Changing a nanobody against ribonuclease VapC

The target was ribonuclease VapC from unclassified Betaproteobacteria: MKPTNDRVFIDTNVLVYLYSGDESAKKAAAISALGNGTACVTTQVLGELAHVLTKKFLLPTINVQAVVREVCDACEVHPVTPELIVAALRLREQYRYGFYDSLIIAGARMTGSAILYSEDMQHGQVIDGALTIQSPFAPAARQRQREYRVKARSAVKKPALRQSRR

The starting nanobody, numbered sequentially along its chain like the target, was: QVQLVESGGGLVQAGGSLRLSCAASGYPIDSYIMGWFRQAPGKEREGVAAMLPLGSGRLYADSVKGRFTISRDKGKNTVYLQMDSLKPEDTATYYCAAFFISSRRNGNVQWGQGTQVTVSS

The two are predicted to dock like this:
């Protein structure tokens, strides 16, 4: 019997909850997701995190730089490459995700991750027979959070993120 | 609601040292991104140092790196800024801040009142 250290890929929308002041259950679930294996991200995830924290949450630059450093210390960081972009185009066609979501999925596949943790993708979907997309918030907390976010964000849903993957 | 009180400022000659304290009440300091900021007269507030809740990550502005050290004492619920090799350019009001992400109910930042640091030649 050999030990197994599965890789887990962490999407931006999960990382944000590590720094929440008012979503303690989701913060705990995000921390647990990072501990469920070797945590991996791509430079796309880092860029999206920095953008969301500066633009949406208006955190000062020094704080956002510190967050990026902390994620780099806690996760394997993989660059977005041209090969990853080509893979994302196949996944977009095959699975019908938007391009930037497909680029996240391509990153998770190329790192050999068993799980992609994401709040905004279809929970339980299997990609290429090897990667399972999961929400770390899928139990009752996910249902309540979805209702809350839909009400609070319905007016801005379509233009919600300037670097939205949709 | 977290409240932050800075102390430890004063007048010091160039090359000297000061230790600023930021006592927090209301919530544990290891639940926030903690930072020190400063504002000199006529200038915008600038970030000096930051400390994150999850790890040992610390970040410093280039102008203070190697001279300033941010730290915390969870038992006293206090964040510190040790300032060594002070220069006249470090003269400013220093603010402690706690940052977090919220559903916009409670805001994203809490500031202290500030403490004055003056470095003479």
């Amino acid at each position: 019997m050999k030990p197994t250290n599965d890789r887990v890929f962490i999407d931006t929308n999960v990382l944000v909850y590590l720094y929440s002041g008012d979503e303690s259950a989701k913060k705990a679930a995000a921390i647990s997701a990072l501990g469920n294996g070797t945590a991996c991200v791509t430079t796309q995830v880092l860029g999206e995190l920095a953008h969301v924290l500066t633009k949406k949450f208006l955190l000062p630059t020094i704080n956002v730089q510190a967050v990026v450093r902390e994620v780099c210390d806690a996760c394997e960081v993989h660059p977005v490459t041209p090969e990853l972009i080509v893979a994302a185009l196949r996944l977009r066609e095959q699975y019908r995700y938007g391009f930037y979501d497909s680029l996240i999925i391509a990153g998770a596949r190329m790192t050999g991750s068993a799980i992609l943790y994401s709040e905004d993708m279809q929970h339980g979907q299997v990609i290429d027979g090897a990667l399972t997309i999961q929400s770390p918030f899928a139990p009752a907390a996910r249902q309540r959070q979805r209702e809350y976010r839909v009400k609070a964000r319905s007016a801005v849903k379509k233009p919600a993120l300037r670097q939205s993957r949709r | 609601q977290v409240q932050l009180v800075e102390s430890g400022g004063g007048l010091v000659q160039a090359g000297g040292s000061l230790r600023l304290s930021c006592a927090a009440s209301g919530y544990p300091i290891d639940s926030y991104i903690m930072g020190w900021f400063r504002q000199a007269p006529g200038k915008e507030r600038e970030g000096v140092a930051a400390m994150l809740p999850l790890g040992s990550g610390r970040l410093y502005a280039d102008s203070v790196k190697g001279r300033f050290t941010i730290s915390r004492d969870k038992g006293k619920n206090t964040v510190y800024l040790q300032m060594d090799s002070l220069k006249p350019e470090d003269t400013a009001t220093y603010y402690c801040a706690a940052f977090f992400i919220s559903s916009r109910r409670n805001g994203n930042v809490q500031w202290g009142q500030g403490t004055q640091v003056t470095v003479s030649s």

Every structure here was computed, as was every verdict on whether a change helped binding; nothing was measured.

1. Mutant G55→Y + F100→S; predicted target binding diminished. In the starting design, our first incumbent, G55 in CDR2 hydrogen-bonded through its backbone to the target's E70, and F100 in CDR3 lay against the target's G21. The mutant could not be placed reliably, so we could not tell whether adding one ring or removing the other mattered more.

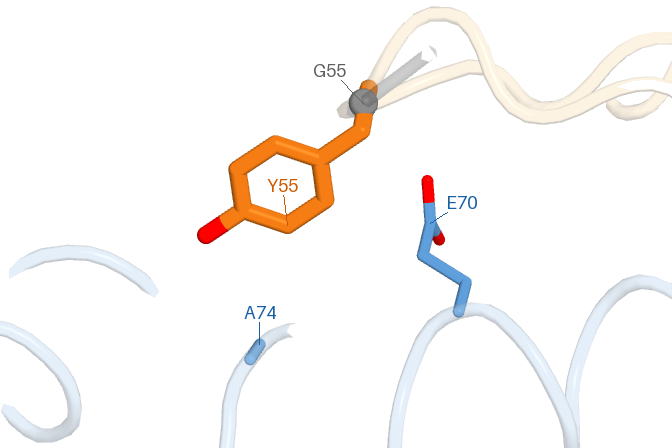
G55→Y near the target's E70 and A74, with old side chains gray, new ones orange and target residues blue in all close-ups. These views use one predicted model apiece and draw its polar contacts as dashes; the text counts only contacts that most of the models share.

2. With I101→L + S102→F, binding was expected to decrease relative to the incumbent. I101 had nestled among the target's V16, Y19, L53 and F57, pairing its backbone with Y19 and G21, while neighboring S102 only grazed D22 and F57. No dependable complex emerged. Leucine branches farther from the backbone than isoleucine, so it may have fitted less well, though the bulky phenylalanine was also a suspect.

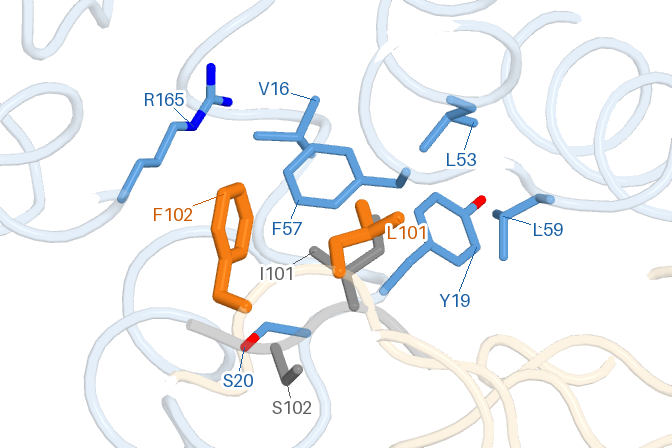
I101→L + S102→F with the target's V16, Y19, L53 and F57.

3. Predicted affinity after F99→Y + F100→L stood below that of the incumbent. In CDR3, F99 had covered the target's L59, P60 and N63, and F100 its G21. A hydroxyl can be costly against a largely nonpolar patch, but with the mutant's placement uncertain, that remained a guess.

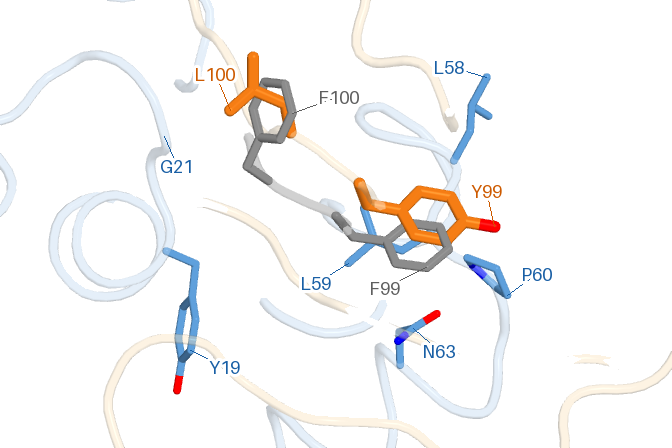
F99→Y + F100→L with the target's G21, L59, P60 and N63.

4. G55→L + R105→F was likely a large improvement, and it became the incumbent. L55 kept the backbone hydrogen bond to the target's E70 and added side-chain packing against it, which glycine cannot offer. In CDR3, R105 had lacked a steady partner, and F105 merely brushed the target's D22 and F57. Yet the loop's contacts shifted: R104 formed a salt bridge with D22, while I101 gained the target's S20 and lost V16, L53 and its backbone bond to Y19. Either change could have driven the gain.

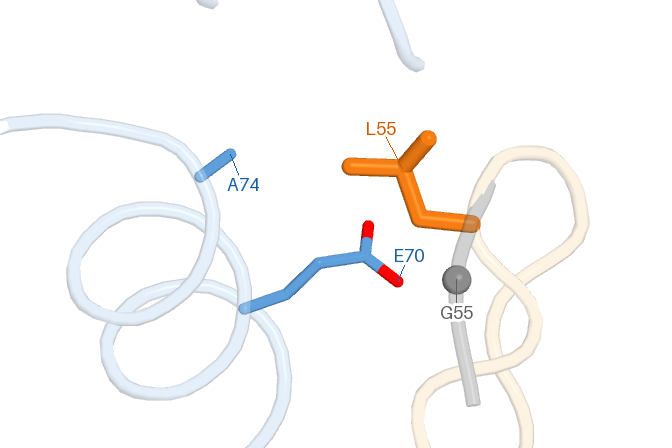
G55→L beside the target's E70 and A74.

5. The forecast for I101→L + G107→T was a setback. L101 retained the target's Y19, F57 and L59 but let go of S20. Farther along CDR3, G107 had paired with the backbone of the target's K56, whereas T107 hydrogen-bonded to that of F57. The binder's S103 and F105 picked up contacts, but these apparently did not make up for the losses, which included R104's salt bridge.

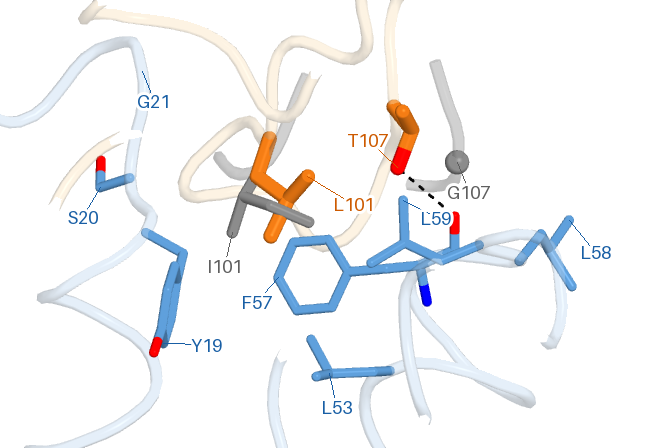
I101→L + G107→T with the target's Y19, S20, F57 and L59.

6. If G35→S + A50→F + L59→I were made, the binder was predicted to bind far worse. S35 in CDR1, like the glycine, scarcely reached the target's N63. In CDR2, F50 met the same target residues as alanine, I62 and N63, while I59 kept A66 and R69 but lost I62 and Q65. The binder's I33 also came off N63, and its framework residue F37 off P60. Perhaps the large ring at 50 propped the surfaces apart.

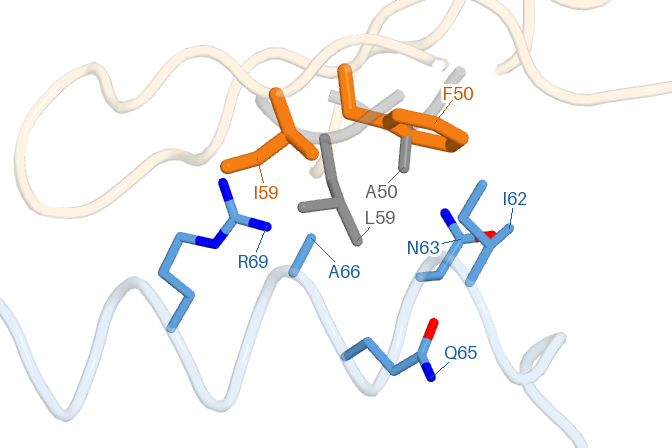
L59→I + A50→F against the target's I62, N63, Q65, A66 and R69.

7. Mutant D30→E + L52→F; modelled binding fell sharply. D30 in CDR1 had only skimmed the target's K27, whereas L52 in CDR2 sat against a target helix at A66, V67 and E70. Crowding by the ring seemed plausible, but there was no trustworthy complex in which to check it.

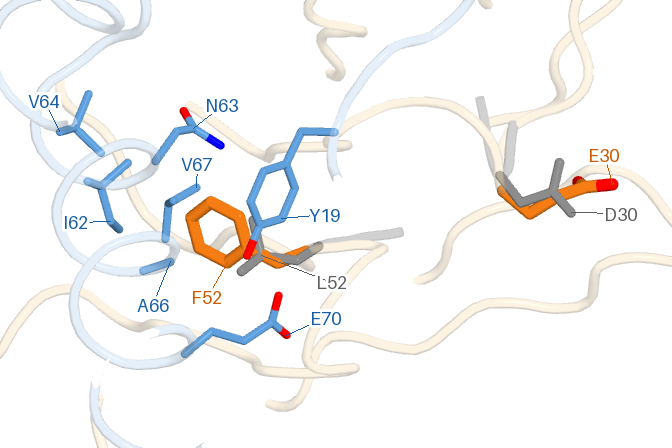
L52→F + D30→E laid onto the earlier design's pose, with the target's A66, V67 and E70.

8. With S56→G + G107→T, binding was expected to stay about level, so the incumbent remained. Position 56 in CDR2 hardly touched the target's E70 with either residue. T107 again traded the bond to the target's K56 for one to the F57 backbone, and also packed on F57. The binder's S103 gained packing on E23 while its R104 lost the salt bridge, so gains and losses may have cancelled.

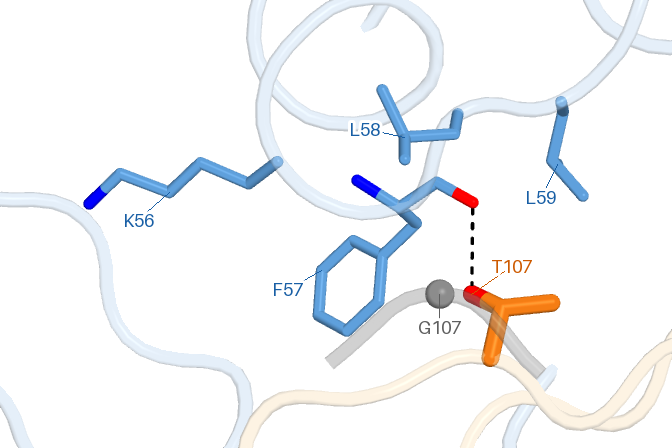
G107→T beside the target's K56, F57, L58 and L59.

9. Computed affinity after G35→E + L55→I + I101→V stood below that of the incumbent. E35 made a new hydrogen bond to the target's N63, and I55 kept its backbone bond to E70 but packed on D73 and A74 instead. The smaller V101 reached the target's V16 and the Y19 backbone, giving up S20 and L59. The whole binder shifted, pulling its F37 off P60 and I62 and its I33 off N63. The new hydrogen bonds apparently did not repay that lost packing.

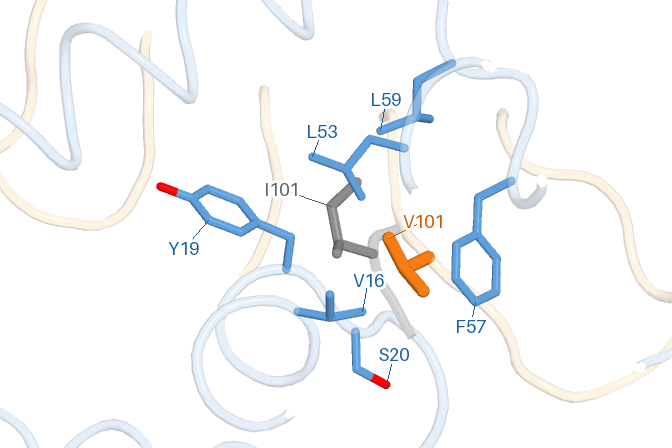
I101→V with the old binder laid onto the new pose, among the target's V16, Y19, S20, F57 and L59.

10. L54→F + L55→Y was likely a wash, and was not kept. In CDR2, L54 had touched the target's L18 and I31, and F54 extended this to Y19 and K27. Y55 still packed on the target's E70 but lost the backbone hydrogen bond, possibly offsetting the wider coverage. So tyrosine at 55, part of the first mutant, could be accommodated in this setting.

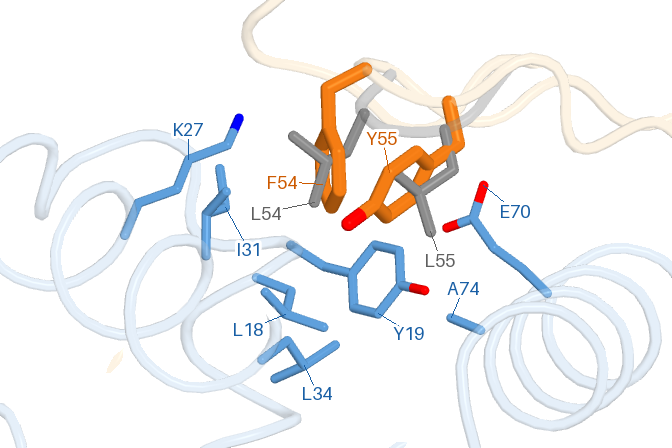
L54→F + L55→Y with the target's L18, Y19, K27, I31 and E70.

11. The prediction for S31→H + I101→L + N106→E was a large setback. S31 in CDR1 had lightly touched the target's S20 and G21, and N106 in CDR3 its K56. A glutamate might have paired with that lysine, but the mutant found no convincing placement. Suspicion fell again on replacing the well-embedded I101, although that change was never made alone.

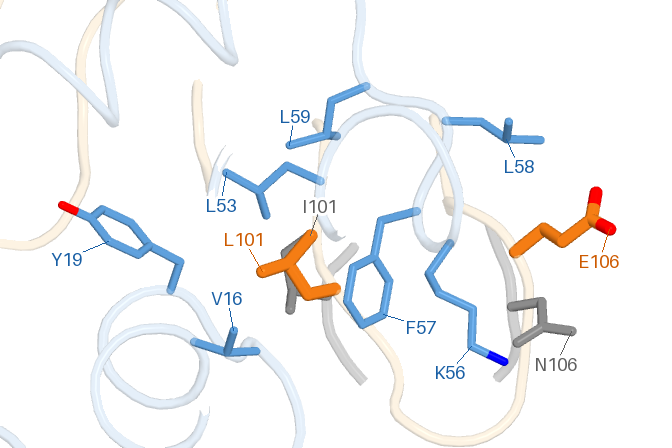
I101→L + N106→E with the target's Y19, L53, K56 and F57.

12. If A50→Y + I101→F + G107→E were made, the binder was expected to bind much worse. A50 had rested on the target's I62 and N63, I101 between its Y19 and F57, and G107 against its K56 backbone. All three side chains grew at places already in contact, so crowding was a reasonable inference, though the modelled complex was too uncertain to show it.

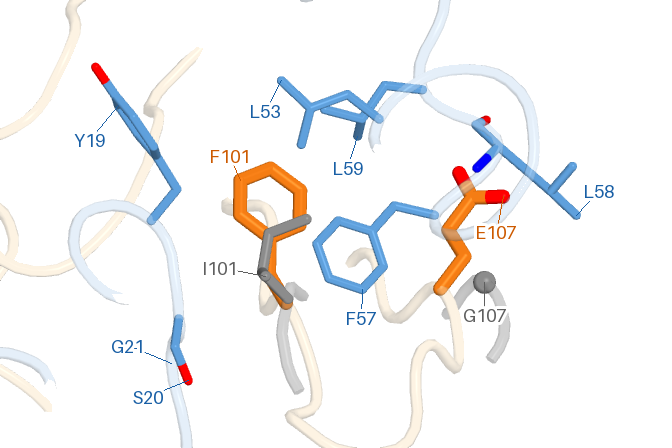
I101→F + G107→E with the target's Y19, G21, F57 and L59.

13. Mutant A50→M + S103→K; predicted binding dropped steeply. S103 in CDR3 had hydrogen-bonded to the target's E23, so lysine might have offered a salt bridge, but no reliable arrangement was found. A flexible methionine at 50 had now joined both aromatic residues in a much poorer mutant, suggesting little room beside the target's I62 and N63.

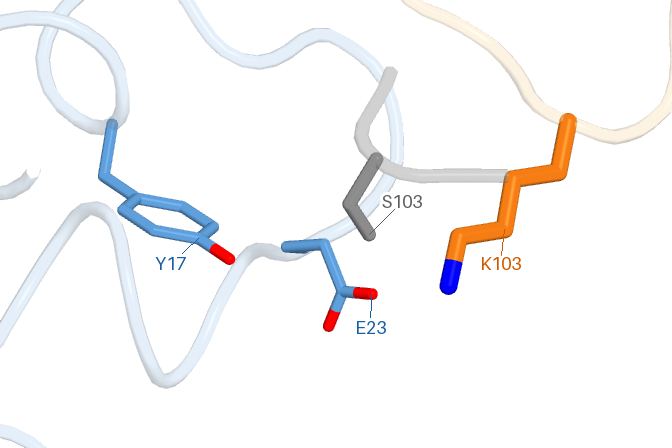
S103→K laid onto the earlier design's pose, near the target's Y17 and E23.

14. With S31→N + S56→G + G107→T, binding was expected to increase, and this became the incumbent. T107 bonded to the target's F57 backbone and packed on its L59, while the binder's S103 gained contacts with D22 and E23, and its F105 with K56. Only N31 separated this mutant from the neutral eighth, so it seemed to tip the balance. But N31 just grazed the target's G21, and G56 its E70, so their own contacts did not explain the gain.

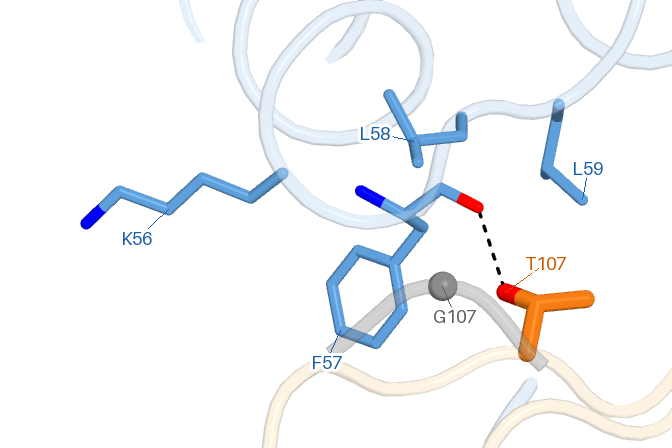
G107→T next to the target's K56, F57, L58 and L59.

15. Predicted affinity after L55→S + L59→F + F105→P stood below that of the incumbent. S55 exchanged packing on the target's E70 for a hydrogen bond, and F59 covered the same I62, Q65, A66 and R69 as leucine. P105 lost the hold that phenylalanine had on the target's K56 and F57, and the binder's S103 lost its bond to E23. Giving up nonpolar contact at 55 and 105 may have been the cost.

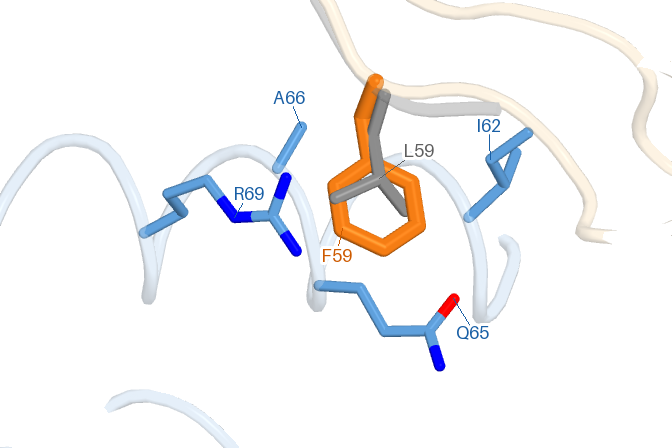
L59→F against the target's I62, Q65, A66 and R69.

16. N31→H + F99→L was likely a major setback. N31 had made only glancing contact with the target's G21, while F99 spanned its L59, P60 and N63. The mutant could not be positioned with confidence. Leucine may have covered that patch too poorly, but histidine at 31 had also appeared in the eleventh mutant, so neither change could be singled out.

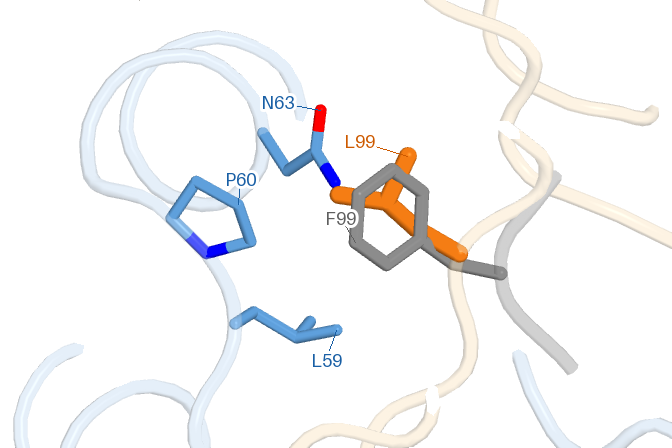
F99→L laid onto the earlier design's pose, with the target's L59, P60 and N63.

17. The forecast for L52→A + G57→T was an improvement, and it became the incumbent. In CDR2, A52 kept the target's A66 and E70 but released V67. G57 had offered a backbone bond to E70, whereas T57 packed on R69 and E70 and hydrogen-bonded to D73, as suits a side chain with both a methyl and a hydroxyl. The binder's I33 gained V67 and Y19, and its P53 gained Y19, perhaps because alanine left room. The two changes were not tested separately.

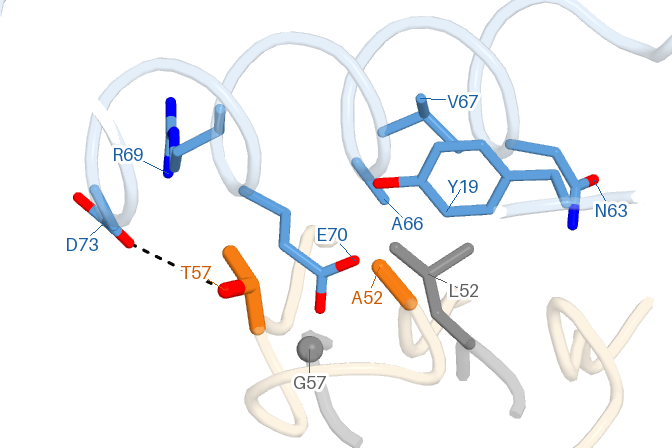
L52→A + G57→T with the target's Y19, A66, V67, R69, E70 and D73.

That last mutant was the best overall, with a confidently modelled interface and predicted binding far better than the start. It carried S31→N + L52→A + G55→L + S56→G + G57→T + R105→F + G107→T.

Its sequence was: QVQLVESGGGLVQAGGSLRLSCAASGYPIDNYIMGWFRQAPGKEREGVAAMAPLLGTRLYADSVKGRFTISRDKGKNTVYLQMDSLKPEDTATYYCAAFFISSRFNTNVQWGQGTQVTVSS

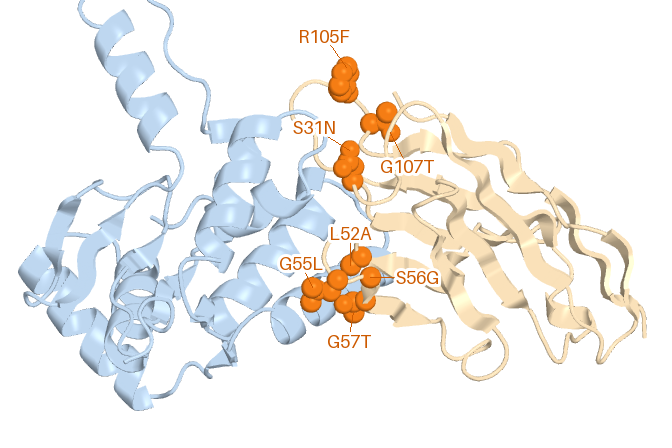
The final complex, with the target pale blue, the binder pale orange and side chains that differ from the start as orange spheres.

So what did this target want? The predictions favored nonpolar packing supported by hydrogen bonds. In CDR3, that meant isoleucine at 101 among the target's V16, Y19, L53 and F57, with its backbone paired to Y19 and G21. It also meant phenylalanine at 99 over the target's L59, P60 and N63, and at 100 over G21, with the binder's polar S102 bonding to D22 and its N108 to the F57 backbone.

Along the target's helix from I62 to A74, the predictions favored small alanines at binder positions 50 and 52, leucines at 55 and 59, and threonine at 57 to reach D73. The binder's L54 and L55 offered backbone bonds to E70, its I33, P53 and L54 packed on Y19, and its F37 covered P60 and I62.

They disfavored bulk at 50, phenylalanine at 52, histidine at 31, and the replacements tried at 99, 100 and 101. Because those changes always came with others, each warning remained an inference.